The surface this binder covers on its target, an ABM domain-containing protein from Streptomyces, runs from a polar helical stretch across a more hydrophobic one to the neighbouring strands and loops. The binder is a 71-residue minibinder with two helices joined by a loop. All structures and changes in binding described here are computed, not measured.

Target: MESVVVISTLRLREDRADEARKVIESLVARTHEDAGCLTFAAHEDAADPLTMVLVERWASQQAVDEHSQAPYLAEAMGRVGELLAAEPEIRFLNPLGYGTADKATLR

Starting binder: MSEEKKKELKKLLEKYKKEYDDLWKEYKDFRKEHKEKYGDDINSPEMNKLYRKMFKIMFRIAVIINKLEKE

Structure prediction before any mutation:
């Protein structure tokens, strides 16, 4: 396993959702400039457009550490903070290795 | 925002900054110990819990800084 997989869930305030989406759009664009970023893809729950999910793949834990400490991330989080209904939820995922490797690995 | 509220936010900010620094040190020490025992970097439940705490504190710090900078 080469990449670090992260799922970030954001609950947008209904009255501020468009503002939040613009902040996250900018964050995505900036994050894609990081060499260690393999995937950083914003999604919304198909049944709930106020639930945004970022599907992330990073080249290493070091890449995640650098992203987490980057000024551009701190700036985005500061801007988005009052636009969310709750604090972001972050999950680091370990693959369980079930099934065929090429279909079971997010590479 | 009132001067009293500003003082409250600055105090909270210093508290969170110290807490973050302490957590970061704990995370780096734990990660180093884990790597020495089990090889390459791994994402253990303990390391994950520390990282989630650090991210939560980092988010709160960013929110406070933004509030203090707003007009």
């Amino acid at each position: 396993m080469e990449s670090v997989v992260v799922i970030s869930t954001l609950r947008l305030r209904e009255d501020r959702a468009d503002e939040a989406r613009k902040v996250i759009e900018s964050l995505v664009a900036r994050t894609h400039e990081d060499a260690g970023c393999l995937t950083f893809a914003a999604h919304e729950d198909a049944a709930d457009p106020l639930t945004m999910v970022l599907v992330e793949r990073w080249a290493s834990q070091q890449a995640v550490d650098e992203h987490s400490q980057a000024p551009y991330l701190a700036e985005a989080m500061g801007r988005v903070g009052e636009l969310l209904a709750a604090e972001p939820e972050i999950r680091f995922l370990n693959p369980l290795g079930y099934g065929t490797a090429d279909k079971a690995t997010l590479r | 925002m009132s001067e009293e509220k500003k003082k409250e936010l600055k105090k909270l900010l210093e508290k969170y900054k110290k807490e973050y620094d302490d957590l970061w040190k704990e995370y780096k020490d734990f990660r180093k110990e884990h790597k020495e025992k089990y090889g390459d970097d791994i994402n253990s439940p303990e390391m994950n819990k520390l990282y989630r705490k650090m991210f939560k504190i980092m988010f709160r710090i960013a929110v406070i800084i933004n509030k203090l900078e707003k007009e």

At the start, the binder's first helix places W24, Y27 and R31 along target residues Q61, D65 and Q69. Its loop reaches target N94, and its second helix stretches from target F92 past M77 to E82. Swaps always name binder residues, and each round is built on and compared with the best design so far.

Round 1 combines N43W and Y51H, and predicted binding is reduced. In the loop, W43 keeps the backbone hydrogen bond to target N94 and adds packing against V4, Q61 and F92. On the second helix, however, Y51 hydrogen-bonds to target D65, S68 and the V64 backbone, whereas the shorter histidine only rests against F92. Losing those bonds probably outweighs the new packing.

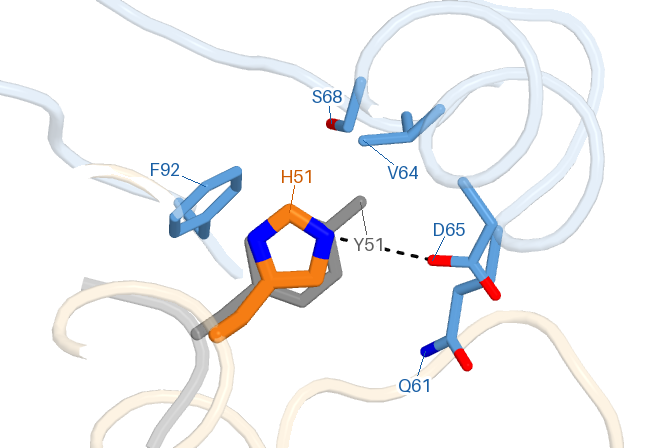
Y51H beside target V64, D65, S68 and F92, with the old side chain gray, the new one orange and target residues blue. In every panel, a dashed line is a polar contact in that particular model; the discussion ignores those that don't recur across predictions.

In round 2, R31G and R60A make predicted binding much weaker. R31, on the first helix, packs against target Q61 and forms a salt bridge with D65, while R60, on the second, pairs with target E87. Neither replacement keeps a steady contact. Both charge pairs vanish together, and glycine may also destabilize the helix.

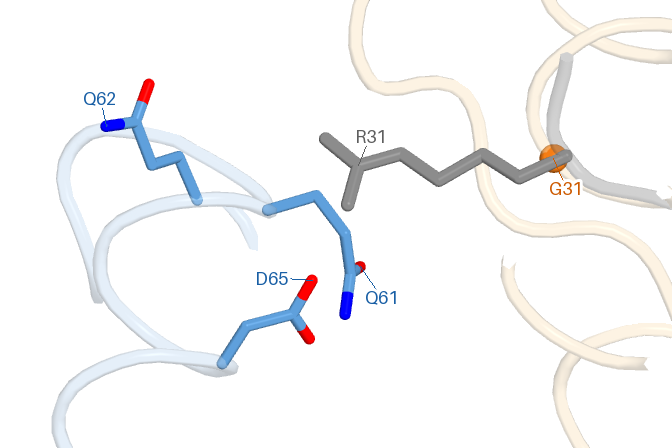
R31G with target Q61, Q62 and D65.

Round 3 pairs R60A with V63A and is predicted to be deleterious. The R60 salt bridge goes again, although binder K56 steps in beside target E87. V63 only grazes target M77, G78 and G81, and alanine loses even that. The drop is smaller than in round 2, which hints that R31G contributes to the damage there.

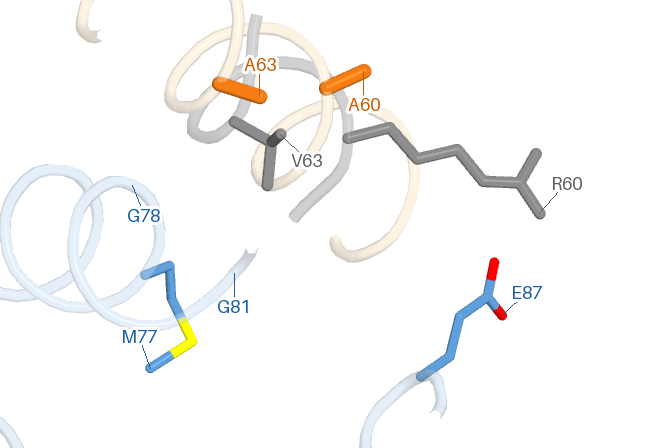
V63A and R60A with target M77, G78, G81 and E87.

With K35N, N43W and Y51H in round 4, predicted binding is weaker. N35 gains a hydrogen bond to target Q61 where the lysine has no steady partner, and W43 again spreads over V4 and F92. Yet H51 once more lacks the tyrosine's hydrogen bonds, and a new bond elsewhere does not appear to replace them.

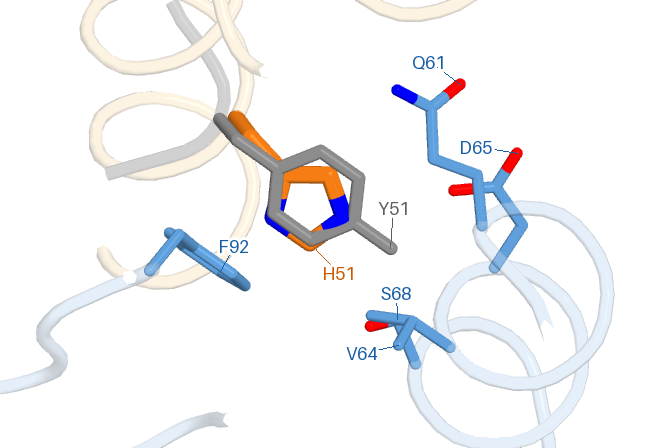
Y51H with target Q61, V64, D65, S68 and F92.

Round 5 introduces M58Y and A62V on the second helix, reducing predicted binding. The flexible M58 lies against target L73 and M77; tyrosine gives up both to pack on A74 and hydrogen-bond to its backbone. V62 keeps the alanine's contacts with target A74 and M77 and adds G78. This hydrophobic patch may suit methionine better than a rigid ring with a polar tip.

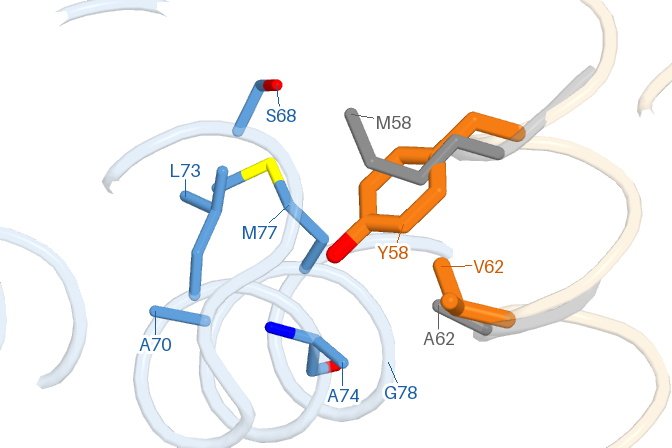
M58Y and A62V with target L73, A74, M77 and G78.

In round 6, K28Y and N43W improve predicted binding. K28, on the first helix, has little contact with the target, but Y28 hydrogen-bonds to Q69. The broad ring of W43 covers target V4, Q61 and F92, this time with Y51 intact, and nearby binder D41 gains contacts with V4 and Q61. Either swap may contribute, and both are carried forward. The contrast with rounds 1 and 4 casts further suspicion on Y51H.

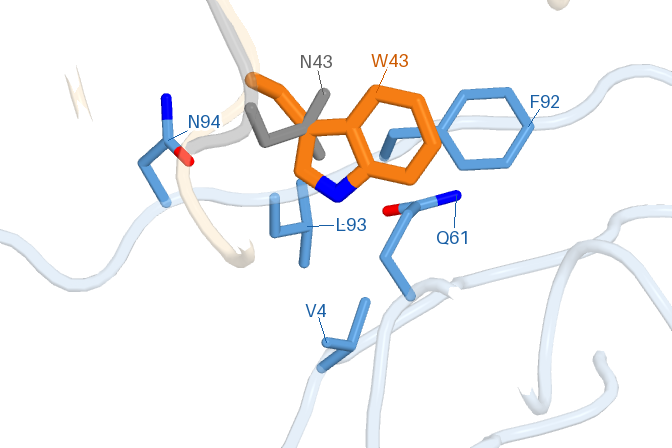
N43W with target V4, Q61, F92, L93 and N94.

Round 7 makes W24Y and W43F, and predicted binding is weaker. On the first helix, W24 lies across target D65, S68 and Q69, whereas tyrosine reaches only Q69. F43 retains just Q61, losing the strand contacts and the backbone bond to N94. At both sites, a single ring seems too small for the surface tryptophan covers.

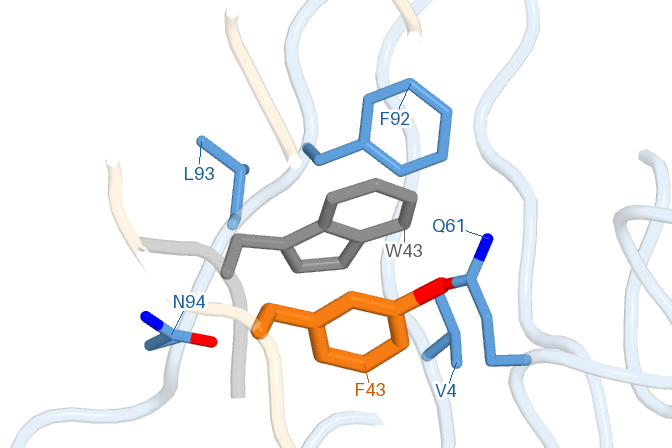
W43F with target V4, Q61, F92, L93 and N94.

The swaps of round 8, W43Y and A62G, are predicted to be deleterious. Of the tryptophan's target partners, Y43 keeps only F92. G62 lacks the methyl group that alanine sets against target A74 and M77, and glycine also favors helices less. Both swaps thin the packing, so either could be responsible.

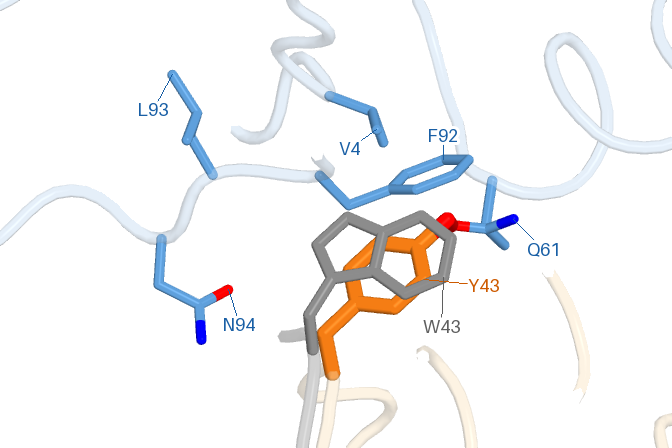
W43Y with target V4, Q61, F92, L93 and N94.

Round 9 brings D40E and D41N to the loop, leaving predicted binding essentially unchanged. D40 only brushes target Q61, and E40 has no steady contact. N41 reproduces the aspartate's packing on target V4 and its bond to the Q61 backbone, suggesting that these need no negative charge. Neither swap is kept.

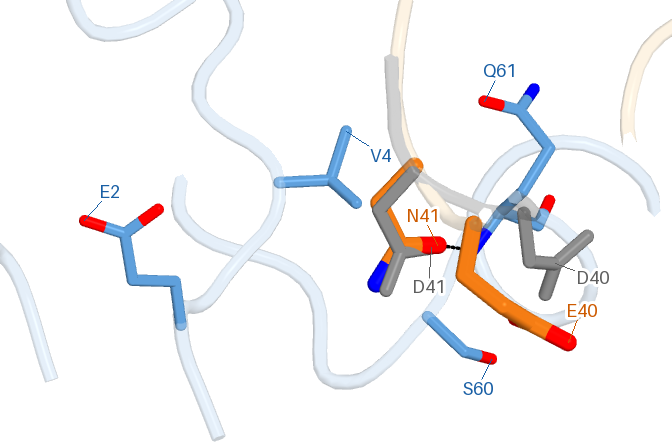
D41N and D40E with target E2, V4, S60 and Q61.

With R31K, F55N and N66F in round 10, predicted binding is stronger. K31 preserves the salt bridge to target D65 and hydrogen-bonds to Q61 instead of packing on it. On the second helix, N55 gives up the phenylalanine's packing against target P88 and I90, while F66 extends the contact at G78 to R79. Glycine leaves the target's helix exposed, which may suit a flat ring. Binder D40 also gains a backbone bond to target Q61. The credit cannot be divided, and all three swaps are kept.

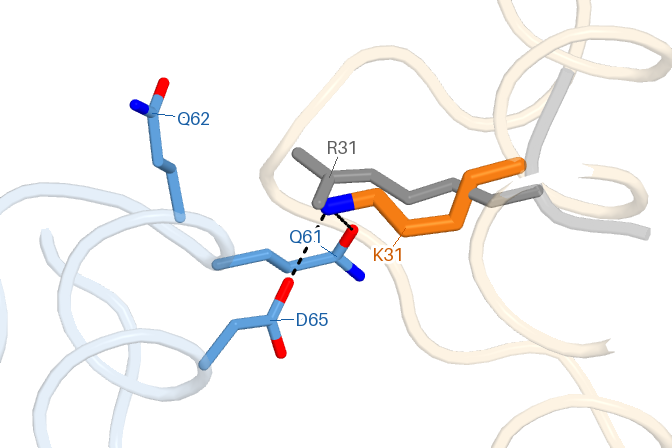
R31K with target Q61, Q62 and D65.

Round 11 combines I42N, M47F and F59V, and predicted binding is sharply reduced. F59, on the second helix, spans target M77, G81, E87 and P88, but the small valine reaches only M77. In the loop, N42 loses the backbone bond that I42 makes to target Q61. Position 47 hardly meets the target either way. The lost ring and the disturbed loop are both plausible causes.

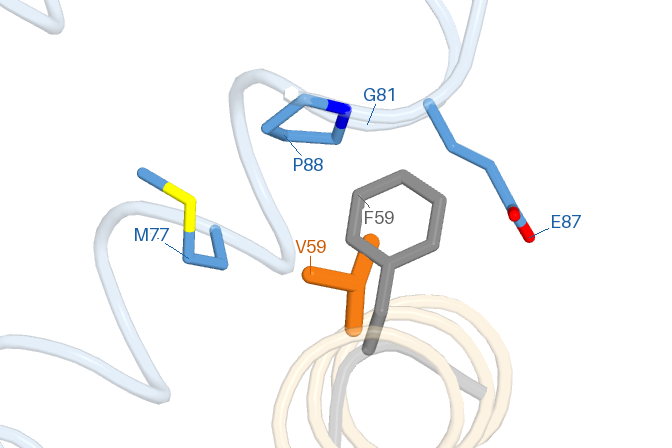
F59V with target M77, G81, E87 and P88.

In round 12, I42Q and Y51K leave predicted binding far weaker. Q42 keeps the backbone bond to target Q61 and adds packing on N94. K51 looks reasonable too, forming a salt bridge with target D65 while still contacting S68 and F92. However, the ring's packing on D65 and S68 disappears, and binder W24 and Y28 lose contacts there as well. Charge pairing seems a poor substitute for this aromatic cluster.

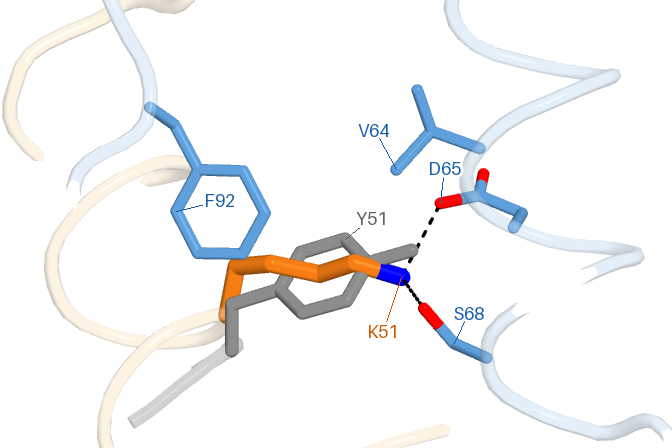
Y51K with target V64, D65, S68 and F92.

Round 13, with D41A and Y51N, is predicted to be strongly deleterious. Position 41 is now peripheral, whether aspartate or alanine. N51 still touches target F92 but makes none of the tyrosine's hydrogen bonds around D65 and S68. As with histidine, a shorter polar side chain apparently cannot bridge strand and helix.

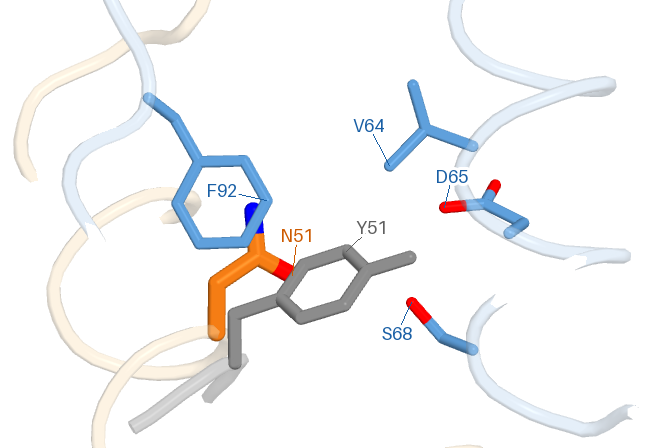
Y51N with target V64, D65, S68 and F92.

Round 14 makes D41S and R52Q, and predicted binding is improved. Serine, like the aspartate, makes only glancing contact. On the second helix, R52 has no steady partner by this stage, whereas Q52 hydrogen-bonds to the backbone of target I90. In the starting design R52 lies near target R91, so a neutral amide may also relieve repulsion. Binder W43 now reaches target L93, N55 packs on I90, and K56 pairs with E87. Both swaps are carried forward.

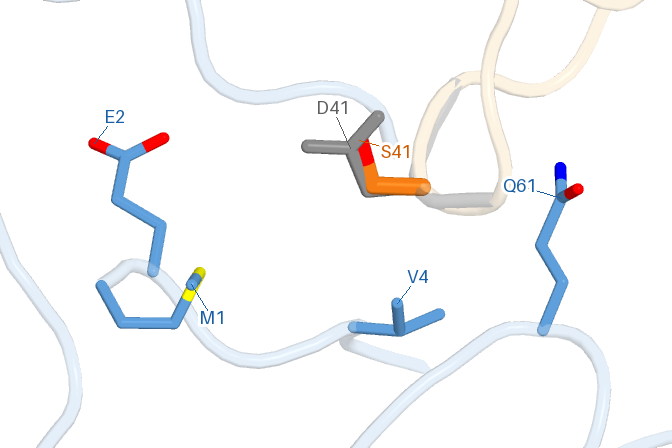
D41S with target M1, E2, V4 and Q61.

After K31Q and W43Y in round 15, predicted binding is much weaker. Neutral Q31 cannot form the salt bridge to target D65. Y43 gains a hydrogen bond to target Q61 and keeps F92, but no longer packs on V4, V64, L93 or N94. The result fits the earlier losses seen alongside an uncharged residue at 31 or a smaller ring at 43.

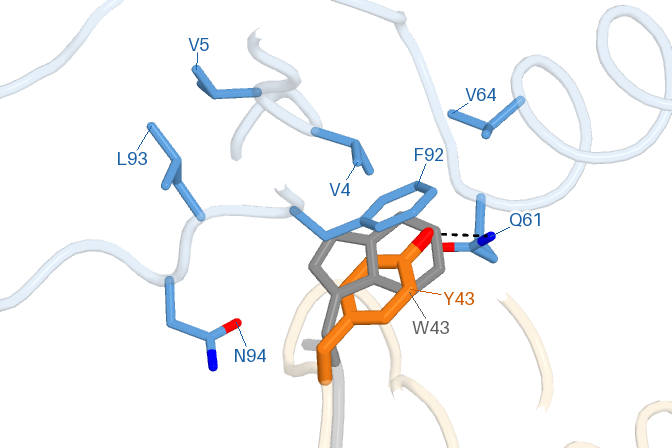
W43Y with target V4, Q61, V64, F92, L93 and N94.

Round 16 introduces W24I and K31R, reducing predicted binding. Arginine maintains the salt bridge to target D65. Isoleucine, though, only skims Q69 and abandons the tryptophan's packing on target D65 and S68. That lost coverage is the likelier cause, although the two swaps are not separated.

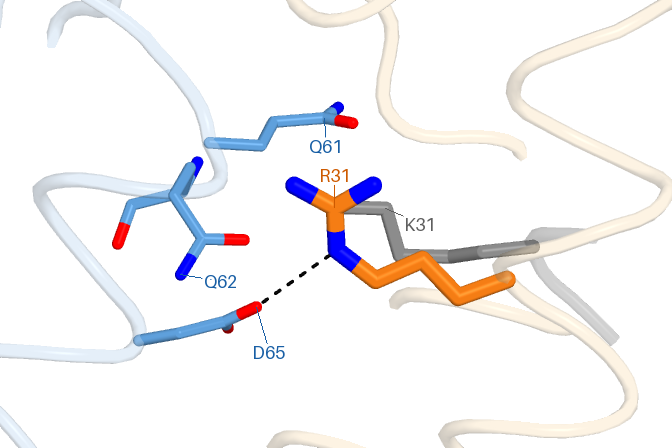
K31R with target Q61, Q62 and D65.

In round 17, Y27W, Q52E and K67R greatly reduce predicted binding. W27 packs on and hydrogen-bonds to target D65 as the tyrosine does, and position 67 stays at the fringe near E82. E52 loses the bond to the target I90 backbone, plausibly because a carboxylate cannot donate a hydrogen bond as an amide can. The loop also loses some contacts, but these changes only partly explain so large a drop.

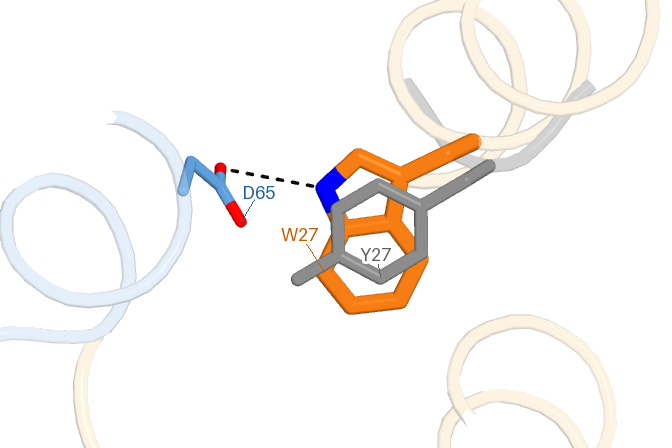
Y27W with target D65.

The best design overall comes from round 14 and carries K28Y, R31K, D41S, N43W, R52Q, F55N and N66F. Its interface is modelled with confidence, and its predicted binding is far stronger than that of the starting design.

Final binder: MSEEKKKELKKLLEKYKKEYDDLWKEYYDFKKEHKEKYGDSIWSPEMNKLYQKMNKIMFRIAVIIFKLEKE

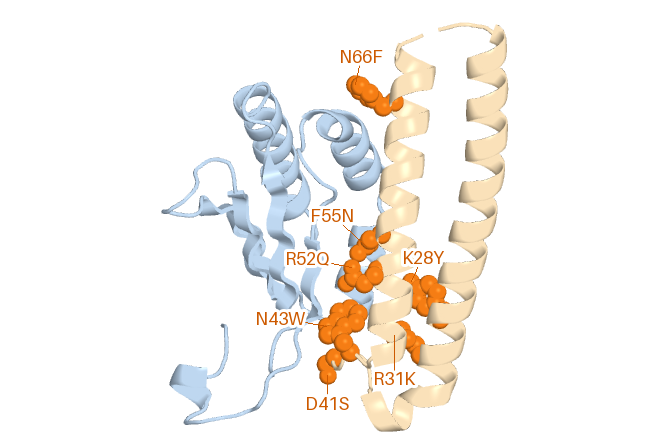
The final complex, with the target pale blue, the binder pale orange and side chains that differ from the start as orange spheres.

Because the swaps come in groups, the preferences at single positions remain inferences. Around target D65, S68 and Q69, the predictions favor an aromatic cluster of binder W24, Y27, Y28 and Y51, with a positive charge at 31. Tyrosine suits position 51, apparently because its ring reaches target F92 while it hydrogen-bonds to the helix. In the loop, they favor tryptophan at 43 to cover target V4, V64, F92 and L93, with the backbone at 40 and 42 bonded to Q61. Along the second helix, they favor a neutral hydrogen-bond donor at 52 for the target I90 backbone, and hydrophobic M58, F59 and A62 around target M77, with F66 over G78.

The predictions weigh against smaller side chains at 24, 43, 51 and 59, a neutral residue at 31, an acid at 52, and glycine at the helical contact positions 31 and 62. In these models, a new hydrogen bond or salt bridge seldom makes up for lost aromatic packing.